Mutating a nanobody against a cysteine methyltransferase

Target, a cysteine methyltransferase from an Acidobacteriota bacterium: MDSAIIRNEIYRIVRKIPRGSVLSYGDIGRIVGTGPRQVAAAMRACPAGLPWHRVVGAGGTIRTPGEYAWIQRERLIAEGIRFRGRGFSYDLYRWKTGKYPH

Starting binder, a nanobody: QVQLVESGGGLVQAGGSLRLSCVVSGSDFSSNAFGWYRQAPGKQRELVAAITVYGSTKYVDSVKGRFTISKDNAKKTVYLQMNSLKPEDTADYFCNLLDPGRGGNKVWGQGTQVTVSS

The two are predicted to dock like this:
Amino acid sequence: MDSAIIRNEIYRIVRKIPRGSVLSYGDIGRIVGTGPRQVAAAMRACPAGLPWHRVVGAGGTIRTPGEYAWIQRERLIAEGIRFRGRGFSYDLYRWKTGKYPH
Amino acid sequence: QVQLVESGGGLVQAGGSLRLSCVVSGSDFSSNAFGWYRQAPGKQRELVAAITVYGSTKYVDSVKGRFTISKDNAKKTVYLQMNSLKPEDTADYFCNLLDPGRGGNKVWGQGTQVTVSS
């Protein structure tokens, strides 16, 4: 029950992340009231069409495994995120959700 | 629902070439990244080539310089041009999407067999 409610809330927030912005697993967890591990689990099972590439590791890192890591990097670059090496400045691109839309 | 139909496989001598095709339906073709996978007998399916939405490509080391992945958005088709084929390239070849939500439904086509004789 609580698990499914939290998962659906995670997907609702992720769906709203604007092009060119990101949120970390930890920041999503703080918004929905869970930990980053549960957010990561939800993202491994996320539905098709969700902007999963906008969910990143702490400090602007890519945590997605395998071939999806370079797809994520490519999509973020195309959205205007400037990488330095393997990461980017999280604070620069973090979605400012001080007004959480719901 | 996504459907994937692979074709173009066959028997070819080492050093030869084949061009595989993968017709994709039931999804927004231009919004997806695609990959070609292969599965040799007794082995797990492995990604060998990938193409992003923006046309960037990536290859495993064993096929670099010999295989080229491409796509045609109008025909909703992904291609794999295989040159300088080796017996170790013998496998069933499959295409798929690389953006199904990580844990989303994995739908595979029937594949197309490539056999490279020495």

The target site combines helical residues (Met43 to Ala45, Trp52, and a face running from Glu67 to Glu79) with loops at Cys46 to Ala48 and Thr64 to Pro65. Numbering is sequential along each chain, without an antibody scheme. All structures and changes in binding are computed, and none has been checked by measurement. Each mutant is compared with the baseline, the best design so far. The starting binder has no reliably modelled position on the target.

1. Change: Y54E/S56A. Predicted effect on the binder's hold: tighter. A binding mode emerges, with CDR2 against the target helix: binder Glu54 rests on target Ala78, and binder Ala56 on target Trp70 and Glu74. With no earlier pose to compare, neither mutation can take sole credit. Both enter the baseline.

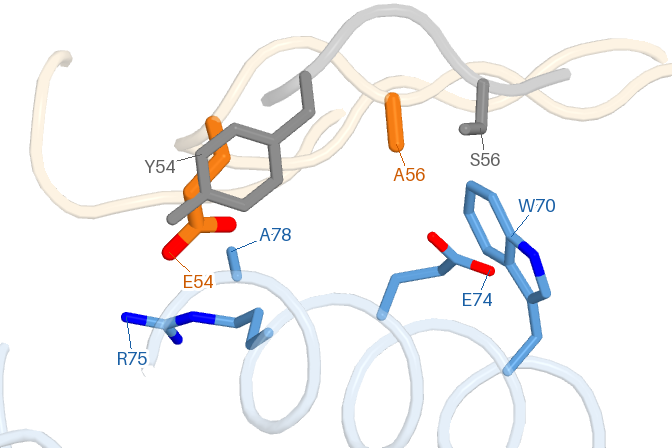
Y54E/S56A near target Trp70, Glu74, Arg75 and Ala78, with old side chains gray, new ones orange and target residues blue. These views use one predicted model apiece and draw its polar contacts as dashes; the description keeps to bonds found in a majority of the models.

2. Binding under A33S/T57H/L98I is predicted to improve. In CDR1, Ser33 keeps alanine's contact with target Ile71; in CDR3, Ile98 keeps leucine's with target Glu67, Tyr68 and Ile71. Binder His57 gives up threonine's faint touch on target Trp70. Binder Val53 gains target Arg75, while binder Lys106 loses a hydrogen bond to target Tyr68. These shifts do not clearly explain the gain. All three mutations carry forward.

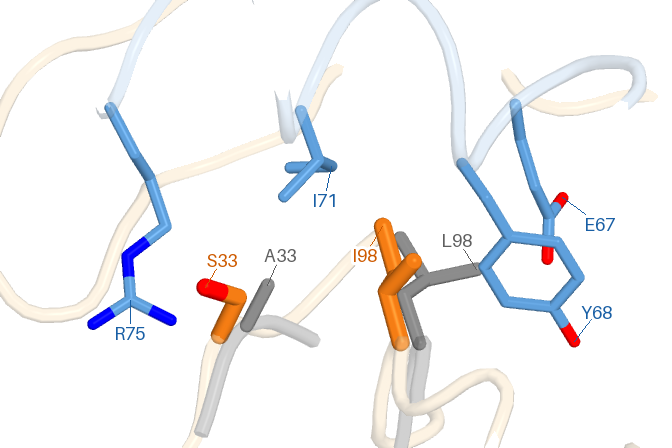
L98I and A33S near target Glu67, Tyr68, Ile71 and Arg75.

3. Under G101L/G104T, predicted binding is much worse. Binder Gly101 only brushes target Met43, Arg44 and Cys46, whereas leucine lies against Cys46 and Pro47. Binder position 104 has no lasting contact either way. CDR3 may need the backbone freedom of one or both glycines. The baseline stays.

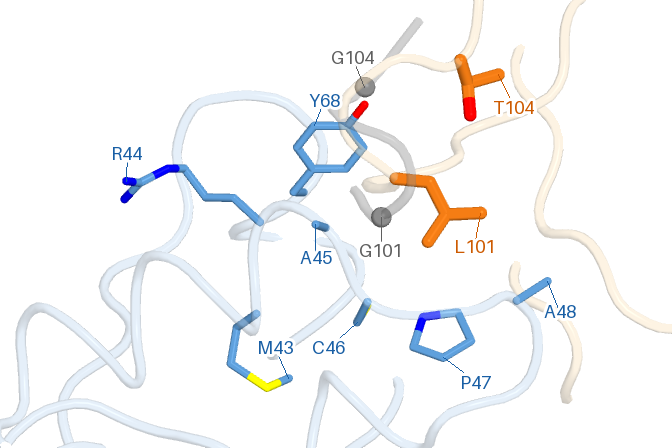
G101L/G104T near target Met43 to Ala48 and Tyr68.

4. The predicted effect of K58N on binding is a reduction. Both side chains at this CDR2 position lie against target Trp70. Lysine's long, positively tipped chain plausibly suits an aromatic ring better than a short amide does. Lys58 stays.

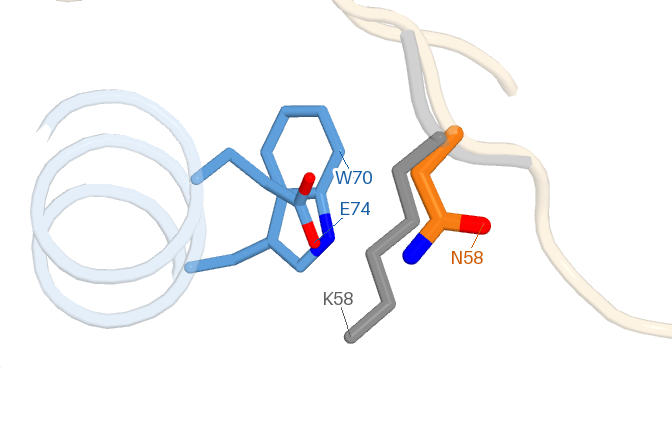
K58N near target Trp70 and Glu74.

5. K106L in the binder is predicted to weaken binding. This CDR3 lysine forms a salt bridge with target Glu67, while leucine finds no stable partner. Packing on Glu67 also passes from binder Tyr37 to Leu47. The lost charge pair is the likely cost, and Lys106 stays.

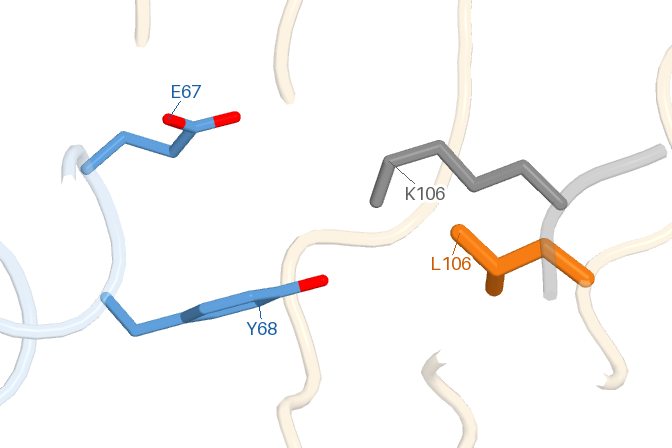
K106L near target Glu67 and Tyr68.

6. Carrying E54T/I98G/P100V, the binder is expected to be weaker than the baseline. The pose shifts. Binder Thr54 trades glutamate's salt bridge with target Arg75 for a hydrogen bond to Glu74. Binder Gly98 only grazes target Tyr68 and Ile71, and Val100 loses proline's contacts with target Trp52 and Tyr68. Binder Asp99 now pairs with Arg75, but Tyr37 and Lys106 lose their bonds to target Glu67. The losses apparently dominate, and nothing carries forward.

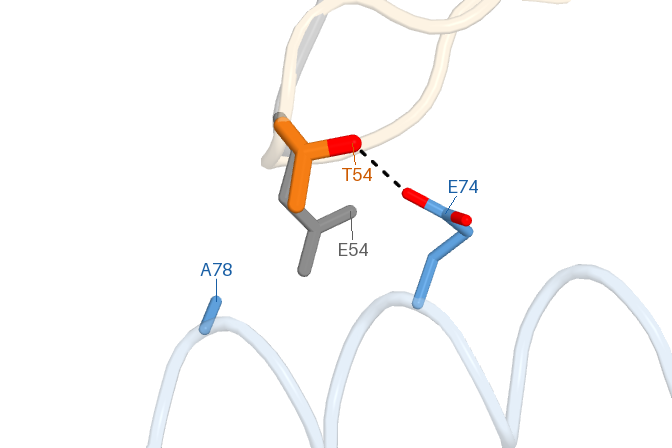
E54T near target Glu74 and Ala78, with the old binder laid onto the new pose.

7. Change: A50K/E54D/P100L. Predicted effect on the hold: far looser. No credible pose remains. In the baseline, binder Ala50 sits against target Trp70, where lysine may not fit, and the shorter Asp54 might reach target Arg75 poorly. Binder Pro100's packing on target Trp52 and Tyr68 is also disturbed. The causes cannot be separated, and the mutant is dropped.

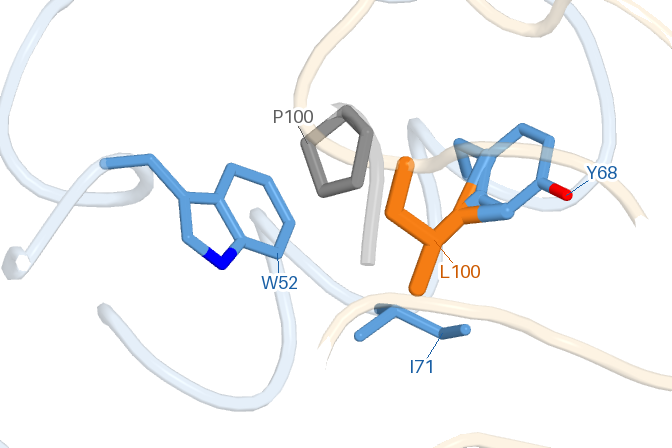
P100L near target Trp52, Tyr68 and Ile71.

8. Binding under I98R/D99S is predicted to be severely impaired, with no dependable pose. Binder Asp99 only skims target Ala48, Trp52 and Tyr68, whereas Ile98 nestles against target Glu67, Tyr68 and Ile71. A long, charged arginine in that largely nonpolar spot is the likelier problem, though it is not tested alone. The baseline stands.

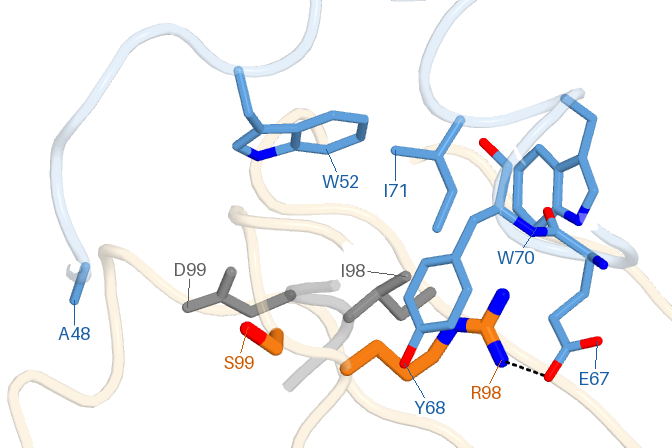
I98R/D99S near target Ala48, Trp52, Glu67, Tyr68, Trp70 and Ile71.

9. Under T52S/K58M/R102K, predicted binding is much worse, and the binder cannot be placed reliably. In the baseline, binder Thr52 contacts target Arg75, Lys58 contacts target Trp70, and Arg102 hydrogen-bonds to target Cys46, backbone to backbone. The mutations look conservative, but losing a methyl group, a charge and a guanidinium together may be too much. None is kept.

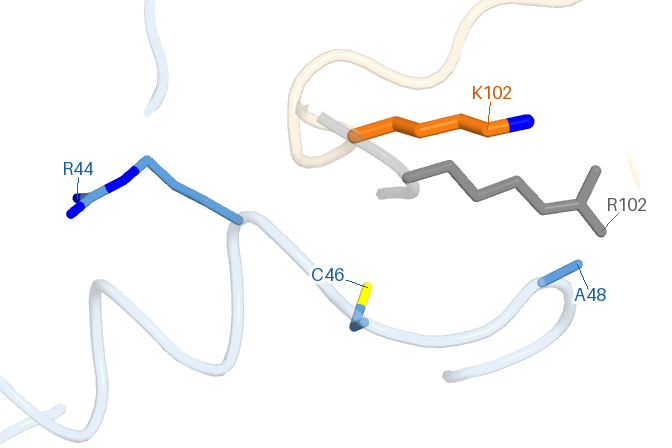
R102K near target Arg44, Cys46 and Ala48, with the mutant laid onto the baseline pose.

10. The predicted effect of I98W/R102Y on binding is a large reduction. Binder Trp98 adds target Trp70 to isoleucine's partners. Binder Tyr102 lies on target Arg44, Thr64, Pro65 and Tyr68, but the backbone bond to Cys46 is gone. Binder Pro100 moves from target Trp52 and Tyr68 to Pro47, suggesting that the added bulk displaces CDR3. Both mutations are discarded.

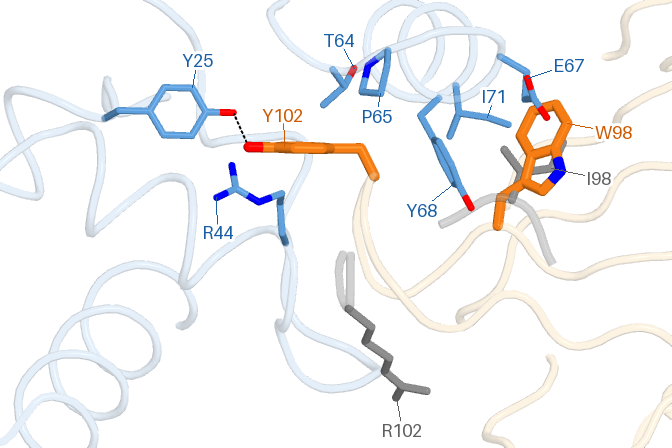
I98W/R102Y near target Arg44, Thr64, Pro65, Glu67, Tyr68 and Ile71, with the old binder laid onto the new pose.

11. E54Y/I98L/N105G in the binder is predicted to weaken binding greatly, leaving no trustworthy pose. Two mutations restore starting residues, and binder Asn105 has no regular contact to lose. Leu98 is compatible with a pose in mutant 1, so suspicion falls on Tyr54, which cannot form a salt bridge with target Arg75. The baseline holds.

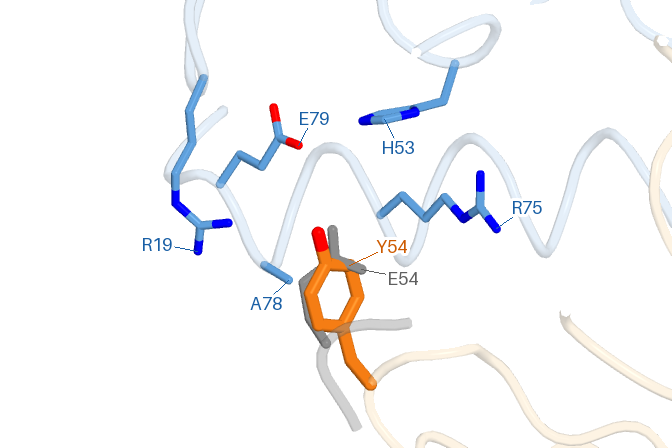
E54Y near target Arg19, His53, Arg75, Ala78 and Glu79.

12. Carrying E54T alone, the binder is expected to be weaker. Threonine just grazes target Ala78 and loses the salt bridge with Arg75. Binder Val53 also leaves Arg75, and binder Lys106 loses its pairing with target Glu67. Glutamate thus appears to steady the wider interface, despite the like charge of nearby target Glu79. Glu54 stays.

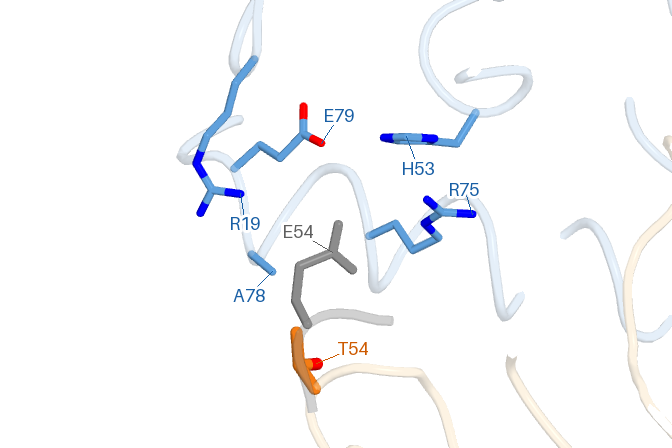
E54T near target Arg19, His53, Arg75, Ala78 and Glu79.

13. Change: D99R/P100W. Predicted effect on the hold: tighter. Binder Trp100 keeps proline's partners, target Trp52 and Tyr68, adds Arg44, Thr64 and Pro65, and hydrogen-bonds to the backbone of Met43. Binder Lys106 regains its hydrogen bond to Tyr68, while Arg99, like aspartate, stays peripheral. The broad indole ring and its NH donor plausibly explain the gain, although the mutations are not separated. Both enter the baseline.

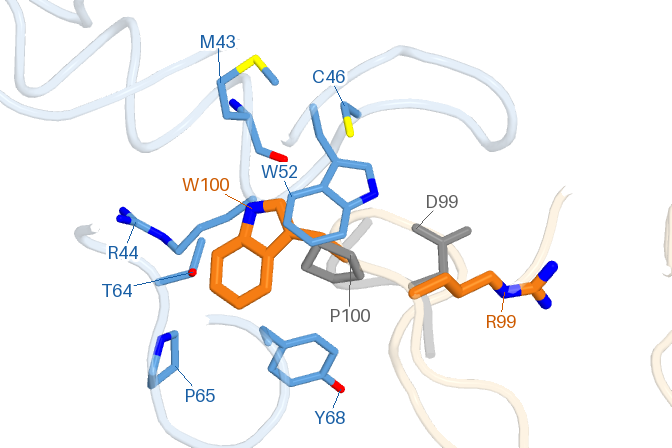
D99R/P100W near target Met43, Arg44, Trp52, Thr64, Pro65 and Tyr68.

14. Binding under T52F/A56F/G104E is predicted to be severely impaired. Binder Phe52 adds target Ile71 to threonine's Trp70 contact, Phe56 presses on target Glu74, and Glu104 loses glycine's light touch on target Tyr68. Binder Ser33, Val53 and Glu54 lose their packing on target Ile71, Arg75 and Ala78, respectively. The two rings may wedge the binder off the helix. The mutant is dropped.

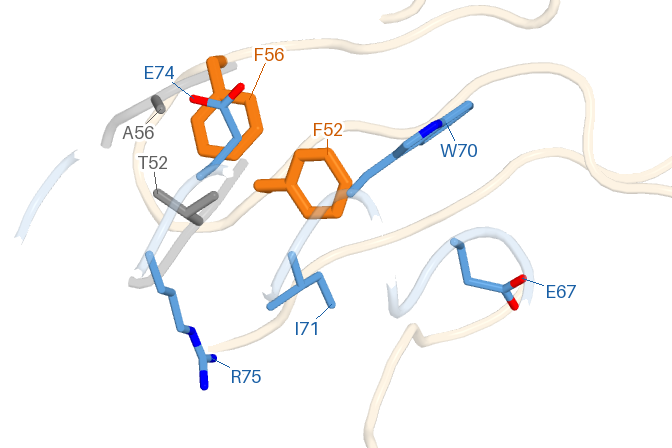
T52F and A56F near target Glu67, Trp70, Ile71, Glu74 and Arg75.

15. Under T52V/A56T/R99A, predicted binding is worse. Binder Val52 extends from target Trp70 to Ile71, Glu74 and Arg75, while Thr56 and Ala99 remain marginal, like their predecessors. The contacts do not account for the loss. The baseline stays.

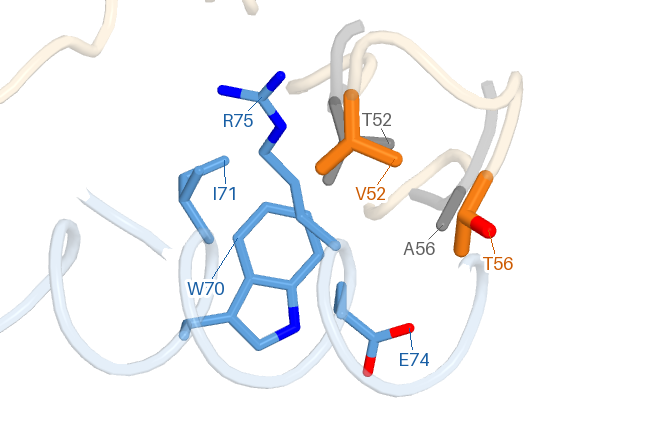
T52V and A56T near target Trp70, Ile71, Glu74 and Arg75.

16. The predicted effect of G103D on binding is an improvement. This CDR3 position merely exchanges a faint contact with target Cys46 for one with Ala48. Binder Trp100 gains packing on target Met43 and Thr52 on target Ile71, while Lys106 loses its hydrogen bond to target Tyr68. The benefit may be indirect, through loop shape. The mutation is kept.

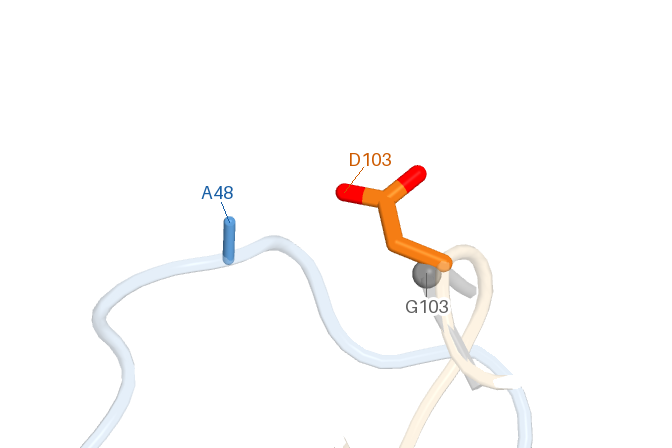
G103D near target Ala48.

Mutant 16 is the overall best, carrying A33S/Y54E/S56A/T57H/L98I/D99R/P100W/G103D. Its predicted binding is far better than the start's, with moderate confidence in the modelled interface.

Final binder: QVQLVESGGGLVQAGGSLRLSCVVSGSDFSSNSFGWYRQAPGKQRELVAAITVEGAHKYVDSVKGRFTISKDNAKKTVYLQMNSLKPEDTADYFCNLIRWGRDGNKVWGQGTQVTVSS

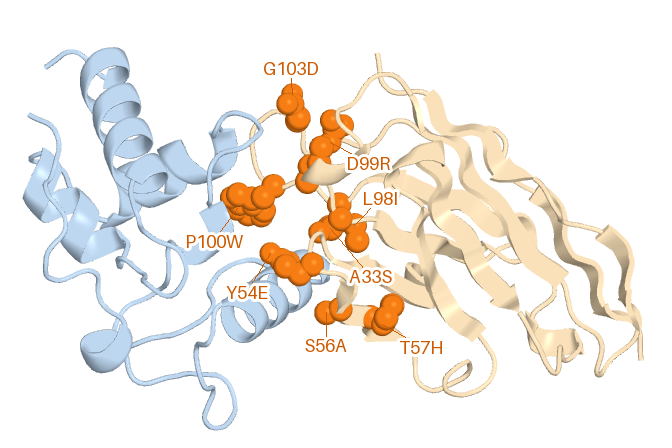
The final complex, with the target pale blue, the binder pale orange and side chains that differ from the start as orange spheres.

The predictions favor two charge pairs along the target helix: binder Glu54 with target Arg75, and binder Lys106 with target Glu67, which also hydrogen-bonds to framework Tyr37. Around target Trp70, Ile71 and Glu74, they favor small binder residues at 33, 50, 52 and 56, a lysine at 58 and a medium-sized aliphatic residue at 98. Bulk appears welcome at binder position 100, where tryptophan spans target Met43, Arg44, Trp52, Thr64, Pro65 and Tyr68. Nearby, they favor keeping binder Arg102's backbone bond to target Cys46 and placing aspartate at 103.

The clearest things to avoid are removing the binder's charges at 54, 58 or 106, each of which lowers predicted binding in a single mutant. Evidence from combined mutations also argues against crowding positions 50, 52 and 56, putting glycine, arginine or tryptophan at 98, and replacing Gly101 or Gly104.